A phenylalanine on a helix of Protein S100-A10 lies at the heart of this binding site, with a methionine and a histidine nearby and a loop rich in charged residues just beyond. The binder is an antibody Fv with a heavy chain (HC) and a light chain (LC). All structures and effects described here are computed, and none has been confirmed by experiment.

Target: MPSQLEHAMETLMFTFHKYAGDKEHLAKEDLRALMDKEFPGFLENQRDPNALDRILRDVEQSRDGRVGFQGFFSLVAGLTIACN

Starting binder: VH: EVQLVESGGGLVQPGGSLRLSCAASGYTFSENIMHWVRQAPGKGLEWVARVFVIFGSISYNQKFKGRFTLSVDNSKNTAYLQMNSLRAEDTAVYYCARKMANWWGQGTLVTVSS VL: DIQMTQSPSSLSASVGDRVTITCRSSQSIDDSDLGAAQHWYQQKPGKAPKLLIYTTDKLASGVPSRFSGSGSGTDFTLTISSLQPEDFATYFCSQETISYNTFGQGTKVEIK

The predicted pose of the binder on its target:
């Protein structure tokens, strides 16, 4: 039986693949769907129509508007730090 | 580009053992989820097990409890299914599949018969 | 565990028909704290299954737009807006959680 931390890591991995689908990355619309479902209200509370684009720039690895697996984990870490 | 190639199927007697392999290429194996899914002749799909590869974290369909063991070798980008104490009802095509089963191998036939 | 029940088991249809296949889960997918996701697959004889729709309503790469998915809670639907000759196949719904997957029993779509 996995520890609570192992389960959280499995949840992150499962979530990435759920929204990325058959792609190797999250496109902008995938990230929007993920943020709206998993972090309801977050984007709206930023009071910035470009909030999603700012997030994308912070976590994309190749300046292509795509968030790979490592970028997704960076996003989660960034959100955790910012919310504290 | 993405390829999953199963091997190791064949004819085996009841009570026997068999190890299936799934060689993966064209993507980052460690960052992915790998499944085994089987299909008995003329029947539907039955999920067997999955692994979150980077952690080696495995879940099994309880139907196969204690008889089937999934493992991975990250250095070879390969998943394995060790099947023990095989029964006639285990006769099926065994597929490996990636993520939410968006990519499937060609399958390998396992026949359990006297 | 979440069970998936498909309807119908088979159907006969003509090229050009609108075809609808339904799938019902034993628990709400949206209310599950297991993070469940619902998918649709196509399988032709002698071939591996192919993903059509992932996460309820998202079209997989390379899948024609005549395929669509919808649903929420316990009720999910695959629709083929205008059936083509290559669409005669068996269709499976599934659900996926962190811990386990289950498939519906399949729906065979045959030429009338």

Numbering is sequential along each chain. Binder residues are marked HC or LC, and unmarked residues belong to the target. Initially, HC CDR-H2 lies against M9, E10, M13 and that phenylalanine, F14, while CDR-H3 meets H17 and the G21–E24 loop. The LC reaches H7, F14, K18 and the same loop. Each trial is compared with the parent sequence, the best design so far, and its substitutions are dropped unless they improve on it.

## Trial 1: HC F55L and HC S57P

In CDR-H2, HC F55 rests on M9 and M13, and HC S57 hydrogen-bonds to E10. What this pair does, basically, is leave predicted binding as it was. Leucine keeps the methionine contacts and adds E10, while proline, lacking a hydroxyl, loses the hydrogen bond. A gain and a loss may cancel.

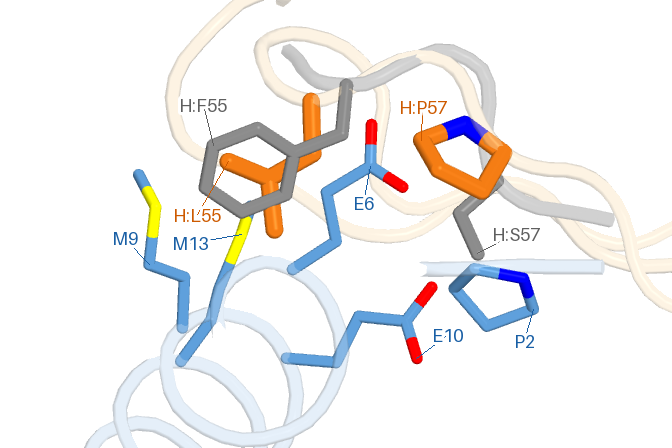
HC F55L and HC S57P near M9, E10 and M13, with old side chains gray, new ones orange and target residues blue. Here and below, any dashes link polar atoms that lie close in one sampled model; the text follows the consensus of the predictions, so the two can differ.

## Trial 2: HC M100L and LC T97S

HC M100 in CDR-H3 lies against G21, and LC T97 in CDR-L3 grazes F14. The computed effect on binding is null. Both replacements keep those contacts, as conservative substitutions often do, and a new hydrogen bond from HC K99 to H17 brings no evident benefit.

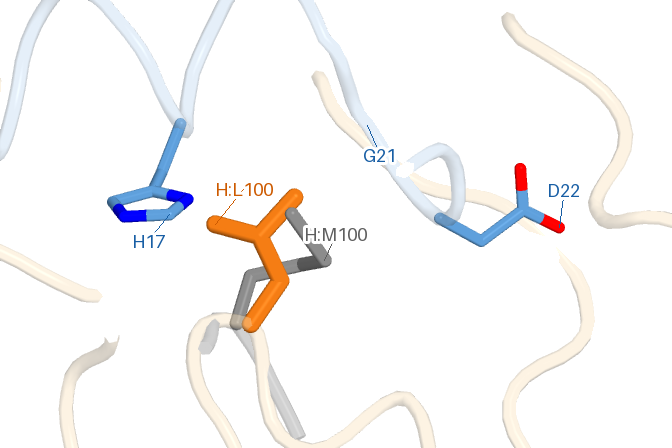
HC M100L beside H17, G21 and D22.

## Trial 3: HC F52Y and HC I54L

Consider two CDR-H2 residues: HC F52, spanning E10, M13 and F14, and HC I54, touching M13. With both substitutions, predicted affinity is raised, and they enter the parent sequence. Tyrosine keeps the ring's contacts, and leucine reaches F69 as well as M13. Fuller coverage of this hydrophobic patch may help, though neither substitution is tested alone.

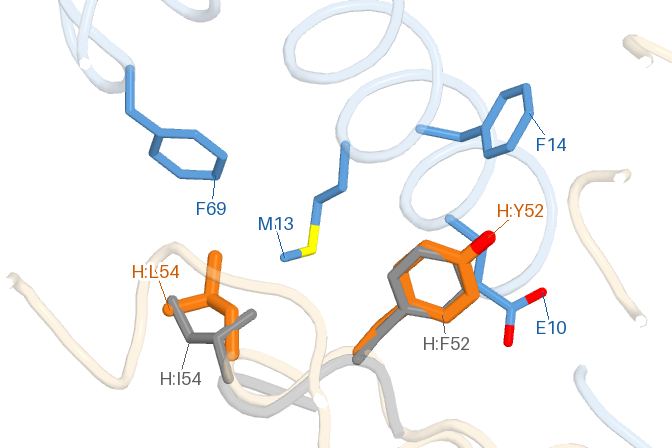
HC F52Y and HC I54L among E10, M13, F14 and F69.

## Trial 4: HC S57Y and LC T55Q

HC S57 hydrogen-bonds to E10, while LC T55 in CDR-L2 now only brushes K18. What happens to predicted binding is that it goes down. Glutamine bonds to the K18 backbone, but tyrosine merely leans on E10. The contact from HC L54 to F69 and the bond from LC S61 to D22 also vanish, suggesting that the larger side chains unsettle the fit.

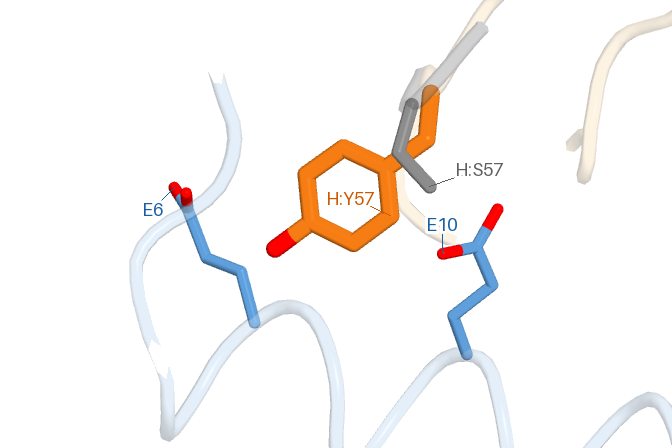
HC S57Y next to E6 and E10.

## Trial 5: HC Y52N and LC T55M

HC Y52 covers E10, M13 and F14, and LC T55 sits at the edge of K18. These substitutions sharply reduce modelled binding. Methionine settles against K18, but asparagine retains only M13, and HC I33 leaves H17. A small polar amide probably cannot replace the ring's broad surface, although the LC change may contribute.

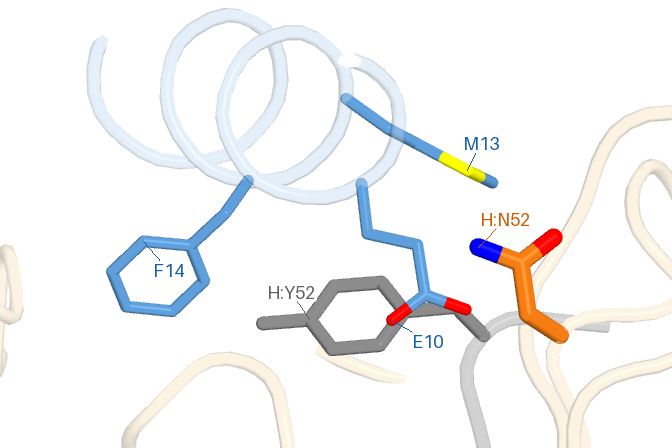
HC Y52N with E10, M13 and F14.

## Trial 6: HC M100L and HC N102H

In CDR-H3, HC M100 touches G21 and HC N102 touches D22. The predicted effect is favorable, and both substitutions are carried forward. Leucine now nestles among F14, H17 and K18, while histidine lies against G21 and D22 and hydrogen-bonds to the G21 backbone. HC M100L made no such contacts in trial 2, so histidine may help seat it, though the parent also differs.

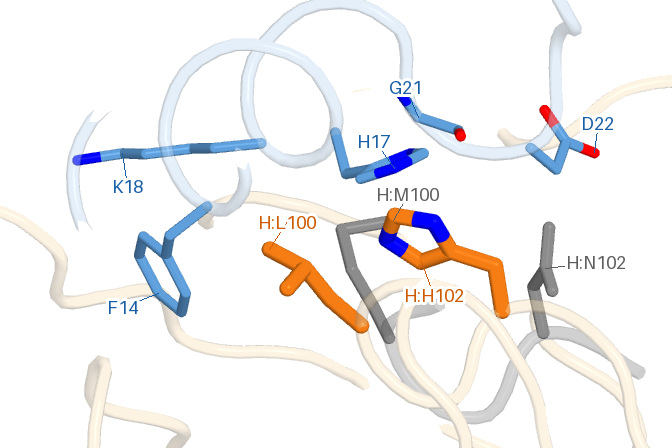
HC M100L and HC N102H along F14, H17, K18, G21 and D22.

## Trial 7: HC N32D and LC G35L

Consider HC N32 in CDR-H1, which skims M13 and H17, and LC G35 in CDR-L1, which skims F14. After substitution, predicted affinity is neither raised nor lowered. Leucine gains packing against T11 and F14, but aspartate puts negative charge near E24, which could offset it.

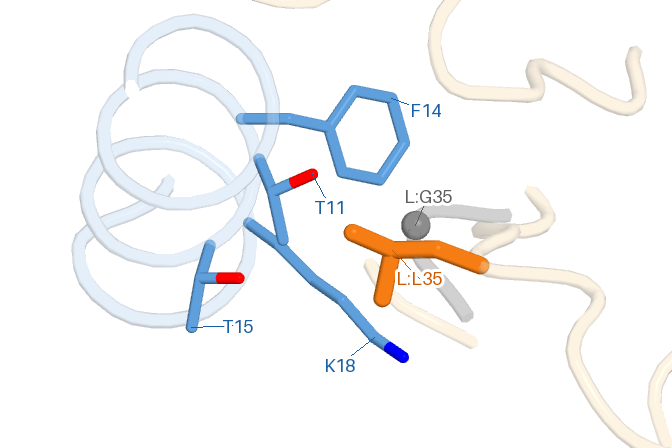
LC G35L beside T11, F14, T15 and K18.

## Trial 8: LC L34F

LC L34 in CDR-L1 has only a glancing contact with E38. With phenylalanine there, computed binding stays put. The ring meets H7, apparently too peripheral a contact to matter.

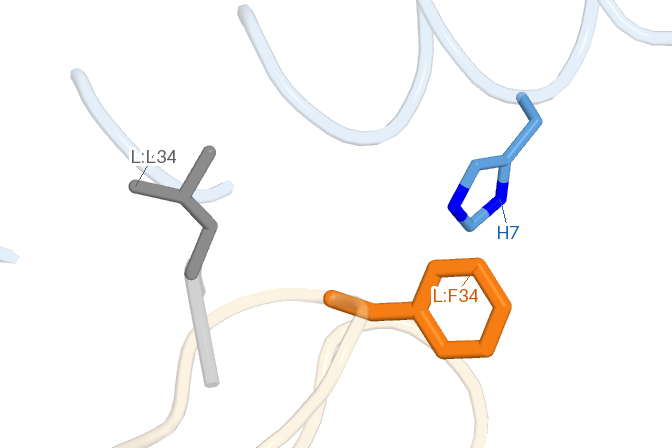
LC L34F near H7, with the old binder laid onto the new pose.

## Trial 9: LC D31L

LC D31 in CDR-L1 has no consistent contact with the target. What leucine does, basically, is cut predicted binding drastically. The complex can no longer be modelled with confidence, so contacts offer no explanation. Aspartate may support the loop's shape or complement nearby target lysines.

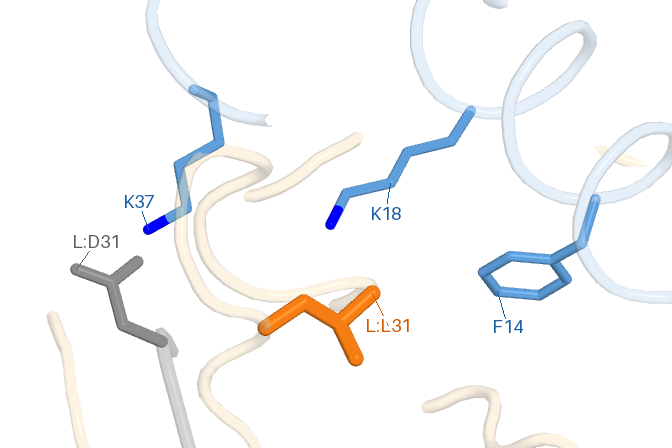
LC D31L near F14, K18 and K37, with the variant laid onto the earlier design's pose.

## Trial 10: LC S99Y

LC S99 in CDR-L3 makes no lasting target contact. Tyrosine's effect on predicted binding is null. It lies against H7 and hydrogen-bonds to it, but an exposed bond may gain little over bonding with water.

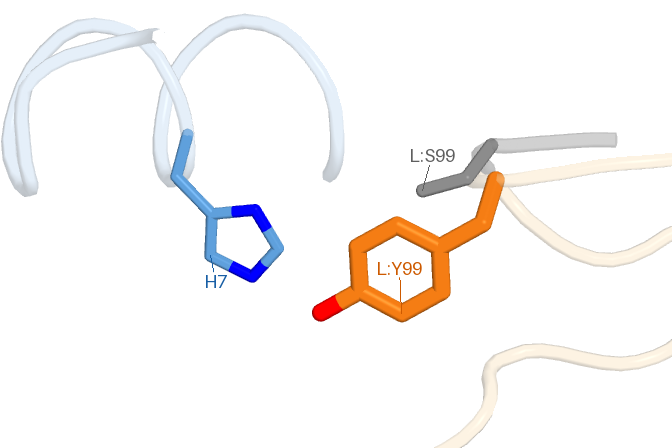
LC S99Y beside H7.

## Trial 11: HC L54Q and LC G35L

Consider HC L54, resting on M13, and LC G35, just reaching F14. With both replaced, modelled affinity is essentially unchanged. Glutamine still contacts M13, and leucine presses on F14. HC position 54 seems to tolerate a polar residue, unless the LC substitution masks a cost.

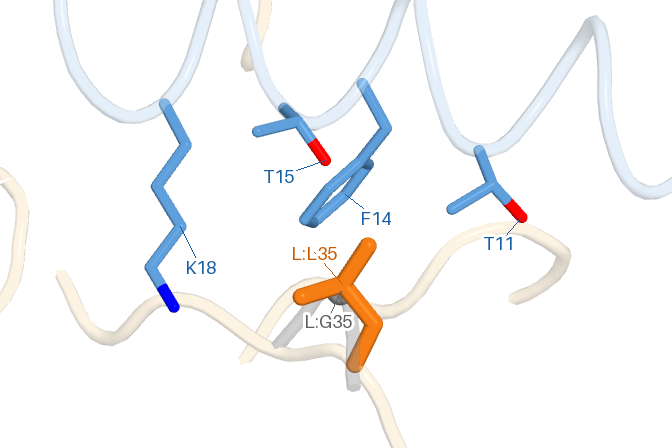
LC G35L with T11, F14, T15 and K18.

## Trial 12: HC N32F and LC T55L

HC N32 lightly touches M13 and H17, while LC T55 here contacts K18 and hydrogen-bonds to its backbone. Predicted binding goes down. Phenylalanine meets H17 and E24, and leucine meets K18 and Y19 but cannot keep the bond. Covering polar groups with hydrophobic bulk may cost more than the packing returns.

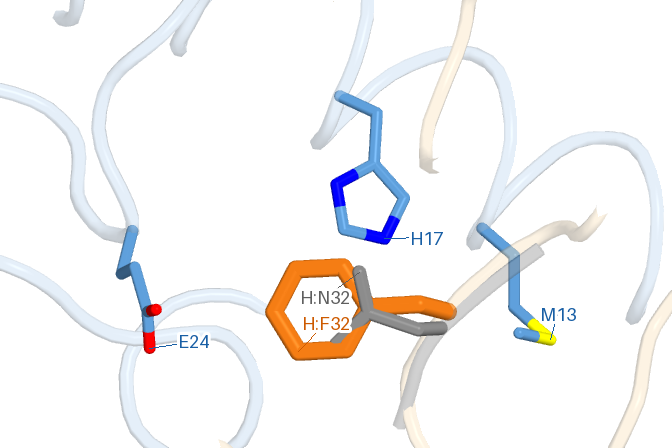
HC N32F among M13, H17 and E24.

## Trial 13: HC N32A and HC Y52R

HC N32 borders M13 and H17, and HC Y52 spans E10, M13 and F14. This pair greatly reduces expected binding. Alanine has no stable contact, and arginine forms a salt bridge with E10 but leaves F14. HC E31 and HC I33 both release H17. As in trial 5, losing the ring accompanies a large drop, suggesting that charge pairing cannot replace aromatic packing here.

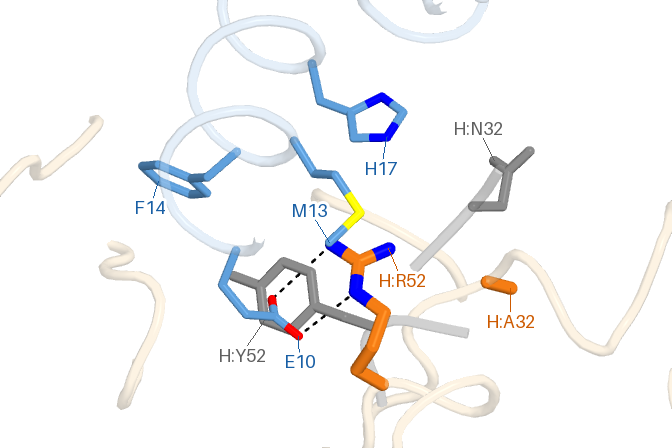
HC Y52R and HC N32A near E10, M13, F14 and H17.

## Trial 14: HC E31V and LC D31E

HC E31 in CDR-H1 touches F69 and bonds to H17 through its backbone, while LC D31 has no regular partner. The computed effect on binding is unfavorable. Valine preserves both interactions and glutamate grazes K37, so contacts do not explain the decline. Given trial 9, LC position 31 may need aspartate's length as well as its charge.

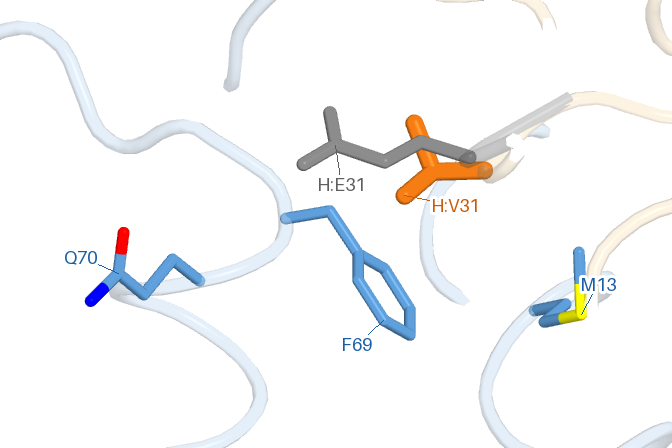
HC E31V near M13, F69 and Q70.

## Trial 15: HC F55I

Consider HC F55, lying across M9 and M13. With isoleucine, predicted affinity is raised, and the substitution joins the parent sequence. The side chain now packs against E6 and M9. Its compact, branched shape may suit this end of the helix better than a ring. Leucine gave no gain in trial 1, but came paired with proline.

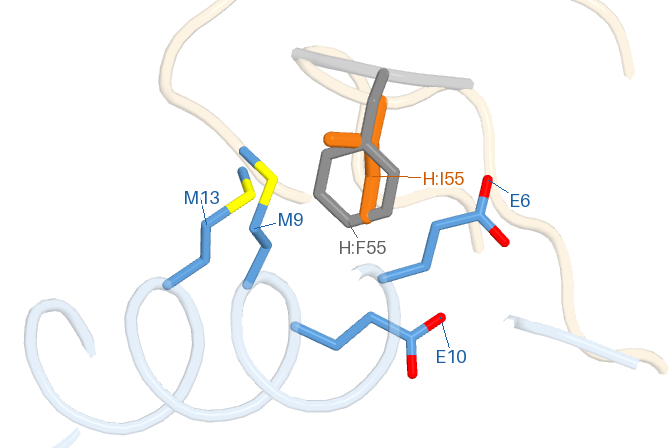
HC F55I beside E6, M9, E10 and M13.

## Trial 16: LC A37V and LC S99Y

LC A37 in CDR-L1 touches K18, and LC S99 has no settled contact. Modelled binding stays put. Valine keeps K18 and tyrosine again bonds to H7, while LC A36 and LC T55 lose contacts with K18. The extra bulk seems to offer no net advantage.

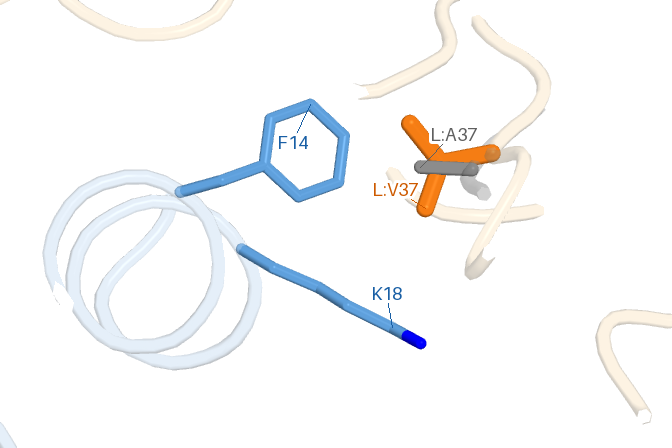
LC A37V near F14 and K18.

## What the target wants

The best design carries HC F52Y, I54L, F55I, M100L and N102H, with the LC unchanged. Its interface is confidently modelled, and it is predicted to bind far better than the starting binder.

Final binder: VH: EVQLVESGGGLVQPGGSLRLSCAASGYTFSENIMHWVRQAPGKGLEWVARVYVLIGSISYNQKFKGRFTLSVDNSKNTAYLQMNSLRAEDTAVYYCARKLAHWWGQGTLVTVSS VL: DIQMTQSPSSLSASVGDRVTITCRSSQSIDDSDLGAAQHWYQQKPGKAPKLLIYTTDKLASGVPSRFSGSGSGTDFTLTISSLQPEDFATYFCSQETISYNTFGQGTKVEIK

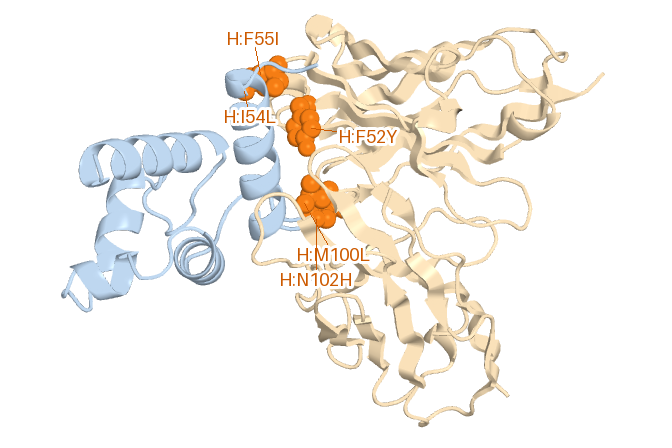
The final complex, with the target pale blue, the binder pale orange and side chains that differ from the start as orange spheres.

The predictions favor hydrophobic coverage of the helix: an aromatic at HC 52 over E10 and M13, isoleucine at HC 55 against E6 and M9, and leucine at the apparently more tolerant HC 54, beside M13 and F69. They favor leucine at HC 100, against F14, H17 and K18, together with histidine at HC 102 by G21 and D22. LC I98 also covers F14.

The modelled polar anchors are HC S57 to E10, HC R98 to E24, HC K99 to H17 and the loop backbone, LC Y54 to K23 and LC S61 to D22, though most were never varied.

The predictions argue against removing the HC 52 ring or replacing LC D31, whose backbone bonds to K18 in the final model. Enlarging LC T55 always accompanies weaker predicted binding, though never as a lone change, and extra contacts at H7 bring no computed gain.